Scientist: The target is the high-mobility group non-histone chromatin protein from Schizosaccharomyces: MPRAPKSSKKKDPNAPKRNMSAFMFFSIANREKVKTENPDASFGAIGSLLGKKWKELTGDKRAPYEERAREDKDRYERERSDYDNKIINDAKKNAEKEESEEKND

The starting binder is: QDPLKPASTVMIVYDEDDPDNPQALFQSADNPGLDPKVGEVEIENGVLTLYDYDTDEEYEYDLSDYSIESLEDYYFDDPDYSIRIYTLTLYDN

A model of the two together, with the target as the first chain:
Amino acid sequence: MPRAPKSSKKKDPNAPKRNMSAFMFFSIANREKVKTENPDASFGAIGSLLGKKWKELTGDKRAPYEERAREDKDRYERERSDYDNKIINDAKKNAEKEESEEKND
Amino acid sequence: QDPLKPASTVMIVYDEDDPDNPQALFQSADNPGLDPKVGEVEIENGVLTLYDYDTDEEYEYDLSDYSIESLEDYYFDDPDYSIRIYTLTLYDN
């Protein structure tokens, strides 16, 4: 058996995925380039190199990643609000049954 | 299947403006040419938990089962970005 510390833990499937930061989008987009530019870098060093490149990036070069992050944050905040409302409404379902109009903001 | 088998790397990104939401890029050493997986990460009581956004599955790794190389490296860029990066490399014992 592999040393598989794997245990099947169910994350709440209704909980929204957290938003990703601009740096996360940058990291995803640039990891391969950083590895290619630094073929001798250890796995441990790649993260440090990504952080360094991000810090050196000018503001306009960060803008595509910042836009994606803002859009994803807006997505997360709306999904989180819906999720929180669902939790509250489910807690109240013992008292009454709602119709299908689950309005929300 | 197991995203961290065998020796694998987890690059944890911690945004100090959202401290309860650490996220990670993680990659198995078996697949070094593939894109890393992206997800959420938690370390608690010696257990590393990864939630893989692609598969919606959660994996737990008892860190006592591994030899671990860690590198804490972080950058505070400016008032808009306070980011810390931690990298863990896990080796089979």

Colleague: All the structures and changes in binding here are computed, not measured.

Scientist: Does the swap E60V, in the binder's fifth strand, help or harm predicted binding?

Colleague: Neither, really. Glutamate hydrogen-bonds to target S7 and pairs backbones with target K6, while valine just rests against S7. Those bonds seem dispensable here, and the starting binder remains the parent sequence.

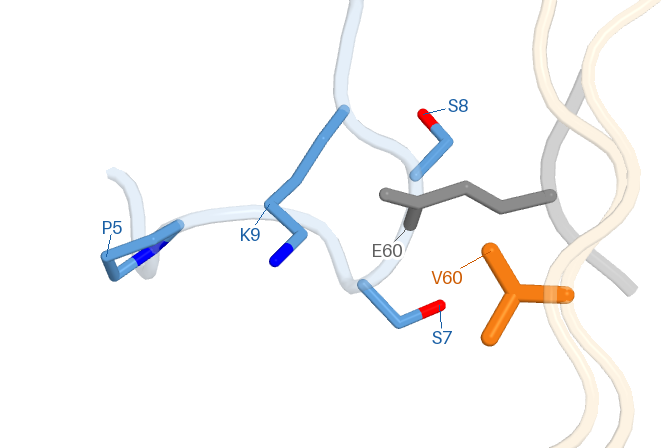
E60V is shown near target P5, S7, S8 and K9, with the old side chain gray, the new one orange and target residues blue. In every panel, a dashed line is a polar contact in that particular model; the text follows the consensus of the predictions, so the two can differ.

Scientist: Predict what loop swaps N21D and Y53E, with E58Y in strand five, do to target engagement.

Colleague: They probably weaken it. Binder N21 and Y53 originally lie against target R18 and K17, respectively, while binder E58 only grazes the target. The mutant has no reliably modelled placement, so contacts cannot explain the loss.

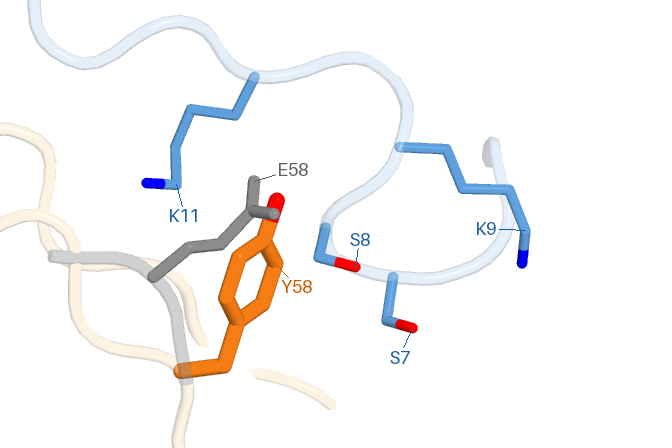
E58Y is shown with target S7, S8, K9 and K11.

Scientist: True or false: E40H, in strand three, plus E60I is predicted to bind less tightly than the parent sequence.

Colleague: False; predicted binding is roughly equal. Histidine still touches target R18 but gives up the hydrogen bond to its backbone and the salt bridge to target K11. Isoleucine only brushes target K6. A new hydrogen bond from binder Q23 to target S21 may compensate.

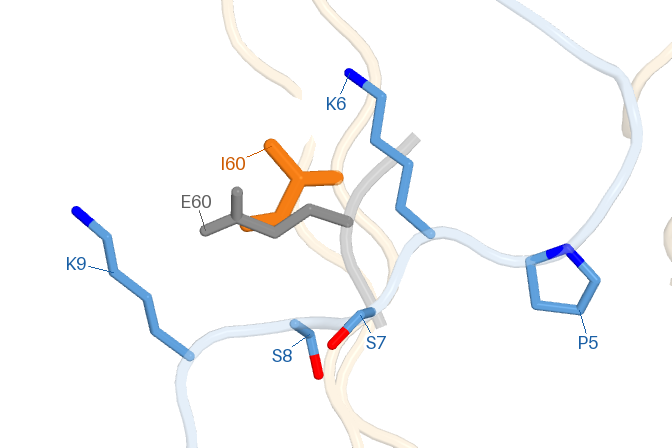
E60I is shown with target P5 through K9.

Scientist: Is E57I, in strand five, expected to help or harm?

Colleague: It helps, and this mutant becomes the parent sequence. Glutamate has no lasting contact and isoleucine only skims target S8, K9 and K10, but binder Y66 gains a hydrogen bond to the backbone of target A4. Isoleucine favors extended backbones, so it may steady the strand beside the target's.

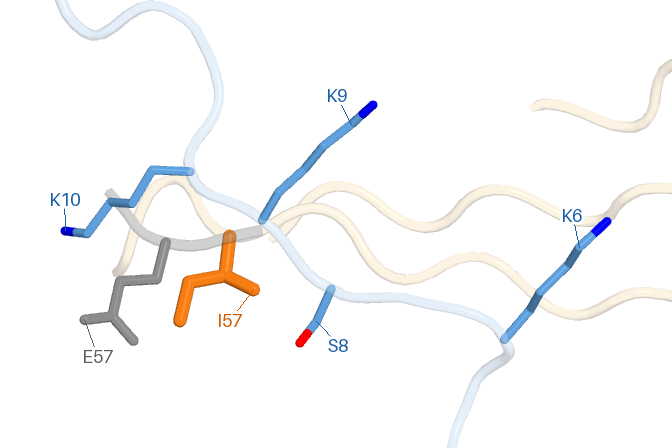
E57I is shown with target K6, S8, K9 and K10.

Scientist: What consequence do you predict for the loop swap Y66T?

Colleague: Probably weaker engagement. The shorter threonine loses the bond to target A4. Binder Y59 also leaves target P5, and binder E60 unpairs from target K6 and S7, suggesting that tyrosine helps position this whole stretch.

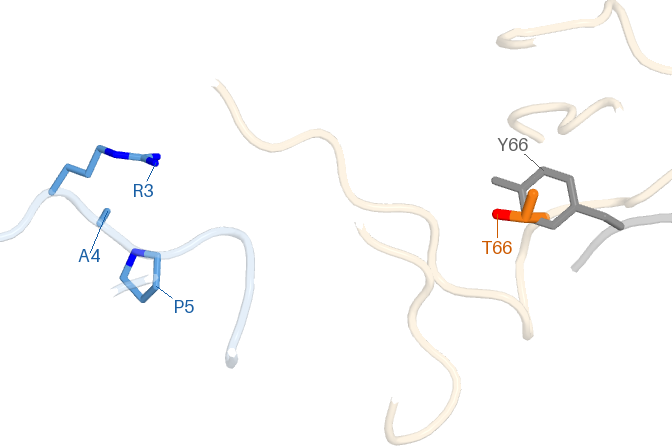
Y66T is shown with target R3, A4 and P5.

Scientist: True or false: D56E and E58K in strand five, with loop swap D65K, loosen predicted binding.

Colleague: True. In the parent sequence, D56 and E58 pair backbones with target K11 and K9, and D56 forms a salt bridge with target K17. Their replacements hardly reach the target, and the binder shifts; position 65 has no stable contact either way. Adding lysine beside target lysines may cause repulsion, though no swap is isolated.

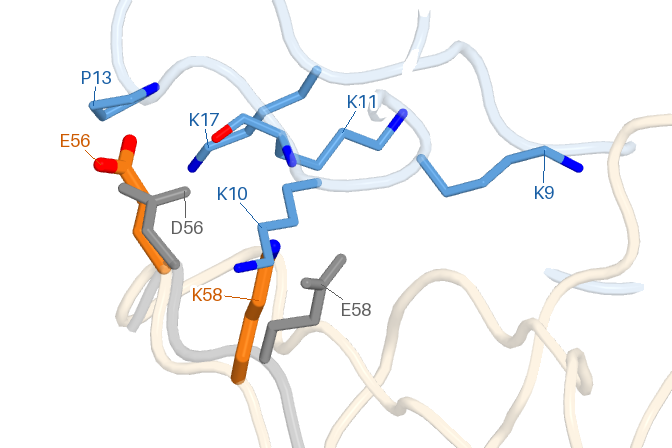
E58K and D56E are shown with target K9, K10, K11, P13 and K17.

Scientist: Tell me plainly whether the loop swaps D35K, P36L and Y53D help or harm.

Colleague: They harm predicted binding. Lysine removes a like-charge encounter with target E32, but leucine keeps target R31 while losing F43. Aspartate still contacts target K17, adding a backbone hydrogen bond, and binder D18 loses its salt bridge to target R18. The blame is hard to assign.

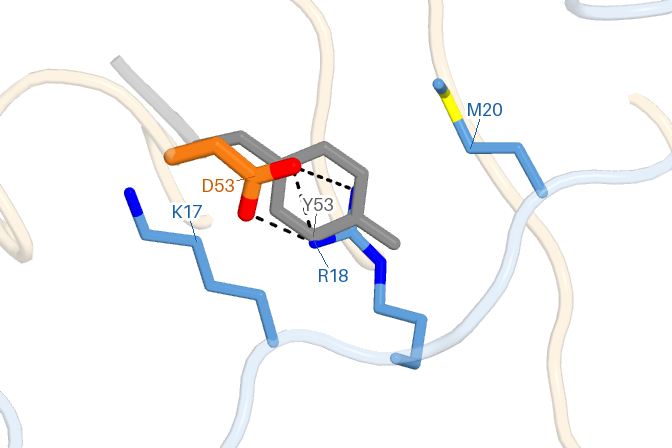
Y53D is shown with target K17, R18 and M20.

Scientist: Predict the consequence of P36A alone.

Colleague: Probably no change in engagement. Alanine touches target R31 and F43 as proline does, so the ring seems unnecessary. Binder M11 loses target F43, and binder Y66 its bond to target A4, without evident cost.

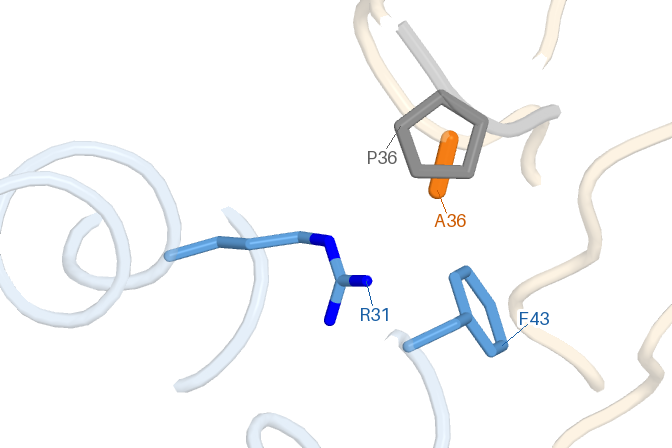
P36A is shown with target R31 and F43.

Scientist: True or false: Q23N in strand two, with P36A and D56N, should bind less tightly.

Colleague: False; it is predicted to bind more tightly and becomes the parent sequence. Binder N23 retains the hydrogen bond to target N19 and contact with M20 and M24, and binder A36 keeps its neighbors. Binder N56 stays paired with target K11 but loses the K17 salt bridge. The gain may come from new salt bridges: binder E40 and E42 replace D18 at target R18, and binder D78 reaches target R62.

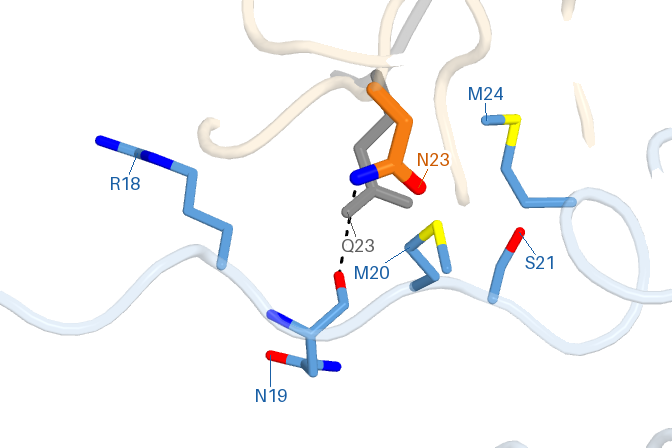
Q23N is shown with target R18 through S21 and M24.

Scientist: Does E40W with I85Y, in strand seven, help or harm?

Colleague: It harms predicted binding greatly. Tryptophan lies against target R18 without glutamate's salt bridge or hydrogen bond, and binder E42 loses its bridge too. Position 85 leaves target F23 and hydrogen-bonds to the target backbone at G47 and S48. Lost charge and added bulk could both matter.

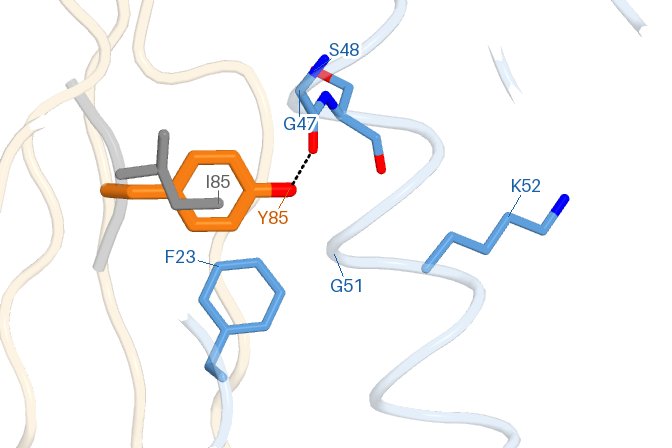
I85Y is shown with target F23, G47, S48, G51 and K52.

Scientist: What do you predict for T9S, in strand one, with I85A?

Colleague: Probably stronger engagement, and both swaps join the parent sequence. Serine keeps target F43 and alanine keeps target F23. Binder L71 gains contact with target G44, and binder E40 a salt bridge to target K11, though some other contacts go. Smaller side chains may let the sheet settle better against the target's helices.

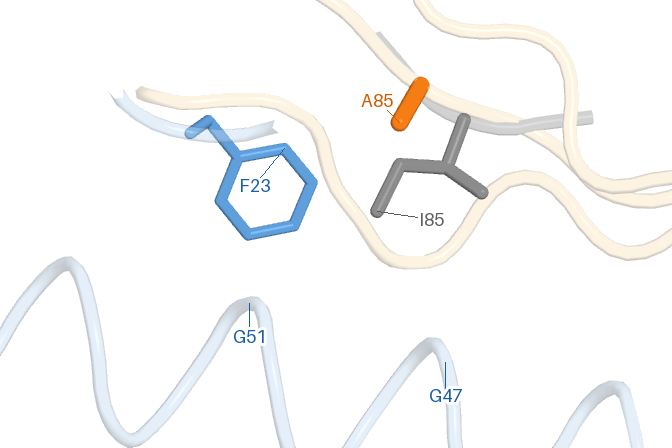
I85A is shown with target F23, G47 and G51.

Scientist: True or false: loop swap K5E with S8A, in strand one, weakens modelled binding.

Colleague: False; it comes out roughly equal. Neither position holds a target contact before or after. The binder shifts and loses backbone bonds to target K10 and K11, and the contacts don't explain why that is tolerated.

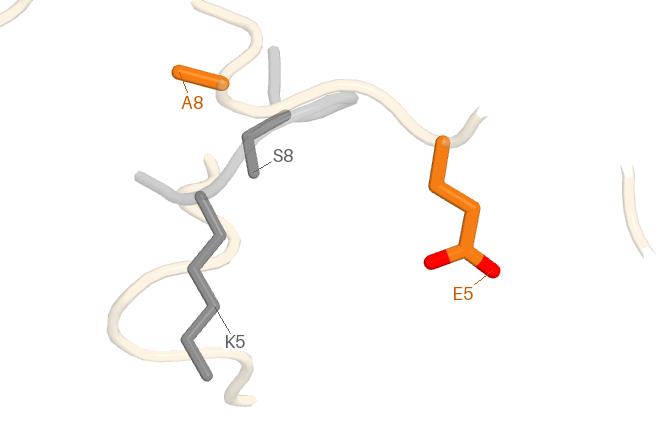
S8A and K5E are shown, with no target residue near enough to draw.

Scientist: Do E40R, E60Q and A85G together help or harm?

Colleague: They severely harm predicted binding. The old residues supply salt bridges to target K11 and R18, backbone pairing with target K6 and S7, and contact with target F23. No dependable arrangement emerges for the mutant, so repulsion from arginine and a strand loosened by glycine are only guesses.

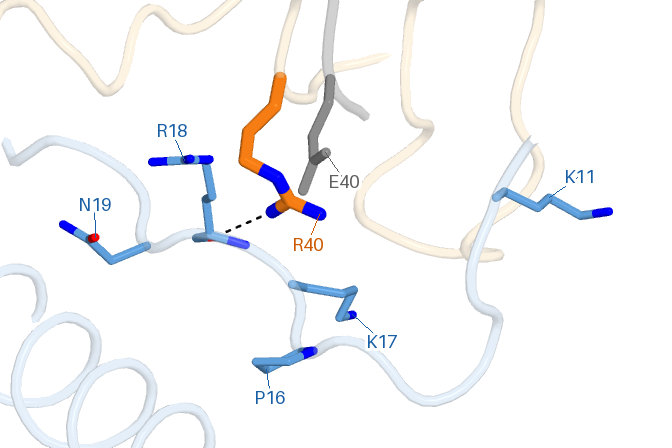
E40R is shown with target K11 and P16 through N19.

Scientist: Predict the effect of V13A, in strand one, with loop swaps L34A and Y66K.

Colleague: Probably weaker engagement. Valine covers target F23 and M24, whereas alanine reaches only M24. Both loop positions lose glancing contacts, and binder E40 and V41 lose hydrogen bonds to target R18. Thinner hydrophobic packing may contribute.

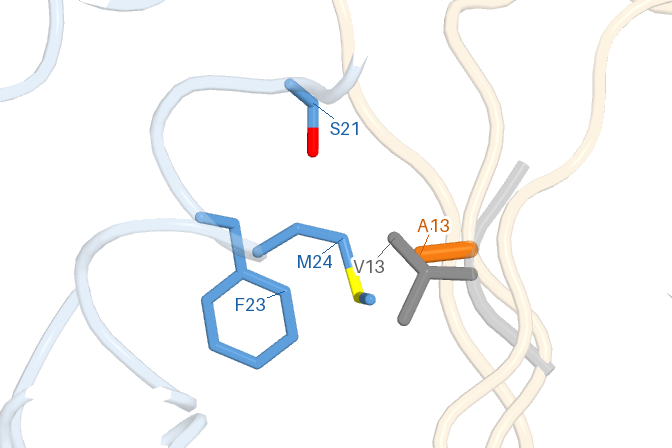
V13A is shown with target S21, F23 and M24.

Scientist: True or false: the loop swaps D30G and Y81D should reduce binding.

Colleague: False; predicted binding is about level. Position 30 has no lasting contact either way. Tyrosine rests on target W54, while aspartate only grazes it and target R62. New contacts from binder Y75 to target G51 and K52 may offset that.

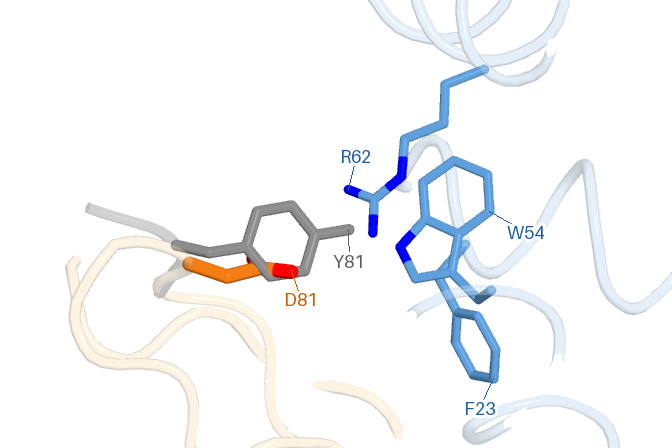
Y81D is shown with target F23, W54 and R62.

Scientist: Do M11N in strand one, Y53W, and D62Q in strand five help or harm?

Colleague: They harm predicted binding badly. Methionine spans target F23 and F43, but asparagine keeps only F43, and a polar amide plausibly suits that aromatic patch poorly. Tryptophan keeps target K17 and adds M20, yet loses tyrosine's hydrogen bond to target R18. Position 62 still just brushes target K6.

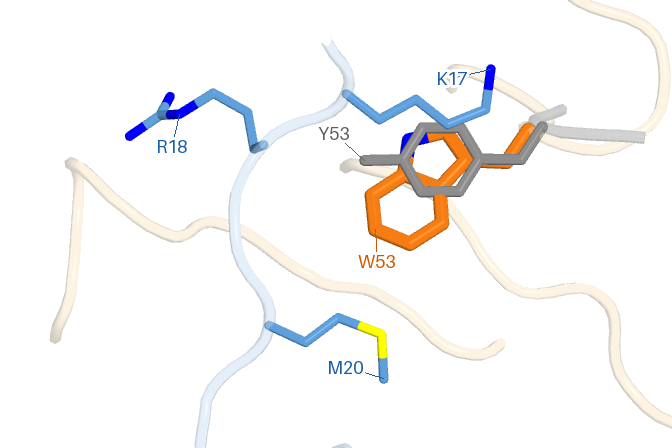
Y53W is shown with target K17, R18 and M20.

Scientist: What is your prediction for N21Y and Y53E with Q27T, in strand two?

Colleague: Probably weaker engagement. The new tyrosine meets target R18 more fully, and threonine keeps target F43. Glutamate stays against target K17, but hydrogen bonds from binder positions 22, 41 and 53 to target R18 disappear. Negative charge seems an inadequate substitute for binder Y53, even beside basic residues.

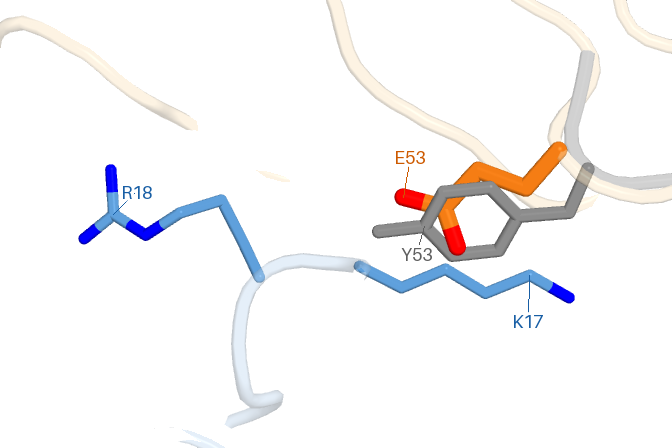
Y53E is shown with target K17 and R18.

Scientist: Which design comes out best overall?

Colleague: The one carrying T9S, Q23N, P36A, D56N, E57I and I85A, predicted to bind far better than the start, with a confidently modelled interface: QDPLKPASSVMIVYDEDDPDNPNALFQSADNPGLDAKVGEVEIENGVLTLYDYDTNIEYEYDLSDYSIESLEDYYFDDPDYSIRAYTLTLYDN

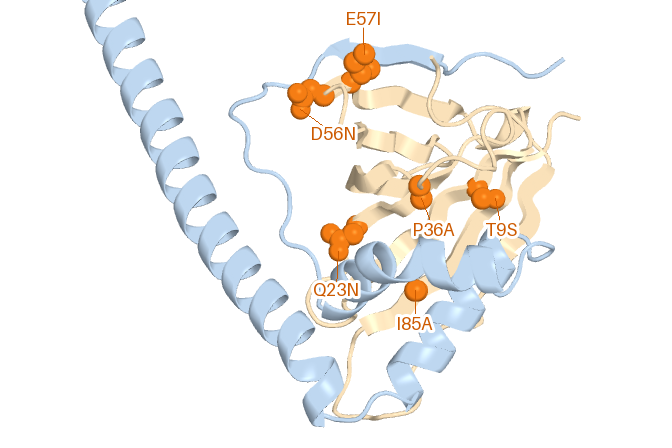
The final complex shows the target in pale blue and the binder in pale orange, with side chains changed from the start as orange spheres.

Scientist: So what does this target want from a binder?

Colleague: The predictions favor a compact, largely hydrophobic face against its helices: binder M11, V13 and L25 over target F23, M24 and F43, with small S9 and A85 alongside. Binder N23 supplies an amide for the target backbone at N19 and S21.

Along the target's basic stretch, they favor a pairing strand through binder positions 56 to 60, with isoleucine at 57, glutamate at 58 and tyrosine nearby at 66. Binder E40 offers negative charge to target K11 and R18, though histidine is tolerated in one mutant, and binder Y53 offers a ring to target K17.

They argue against threonine at binder position 66 and, less certainly because the swaps come in groups, against replacing Y53, positive charge at 40 or 58, asparagine at 11, alanine at 13, tryptophan at 40, and tyrosine or glycine at 85.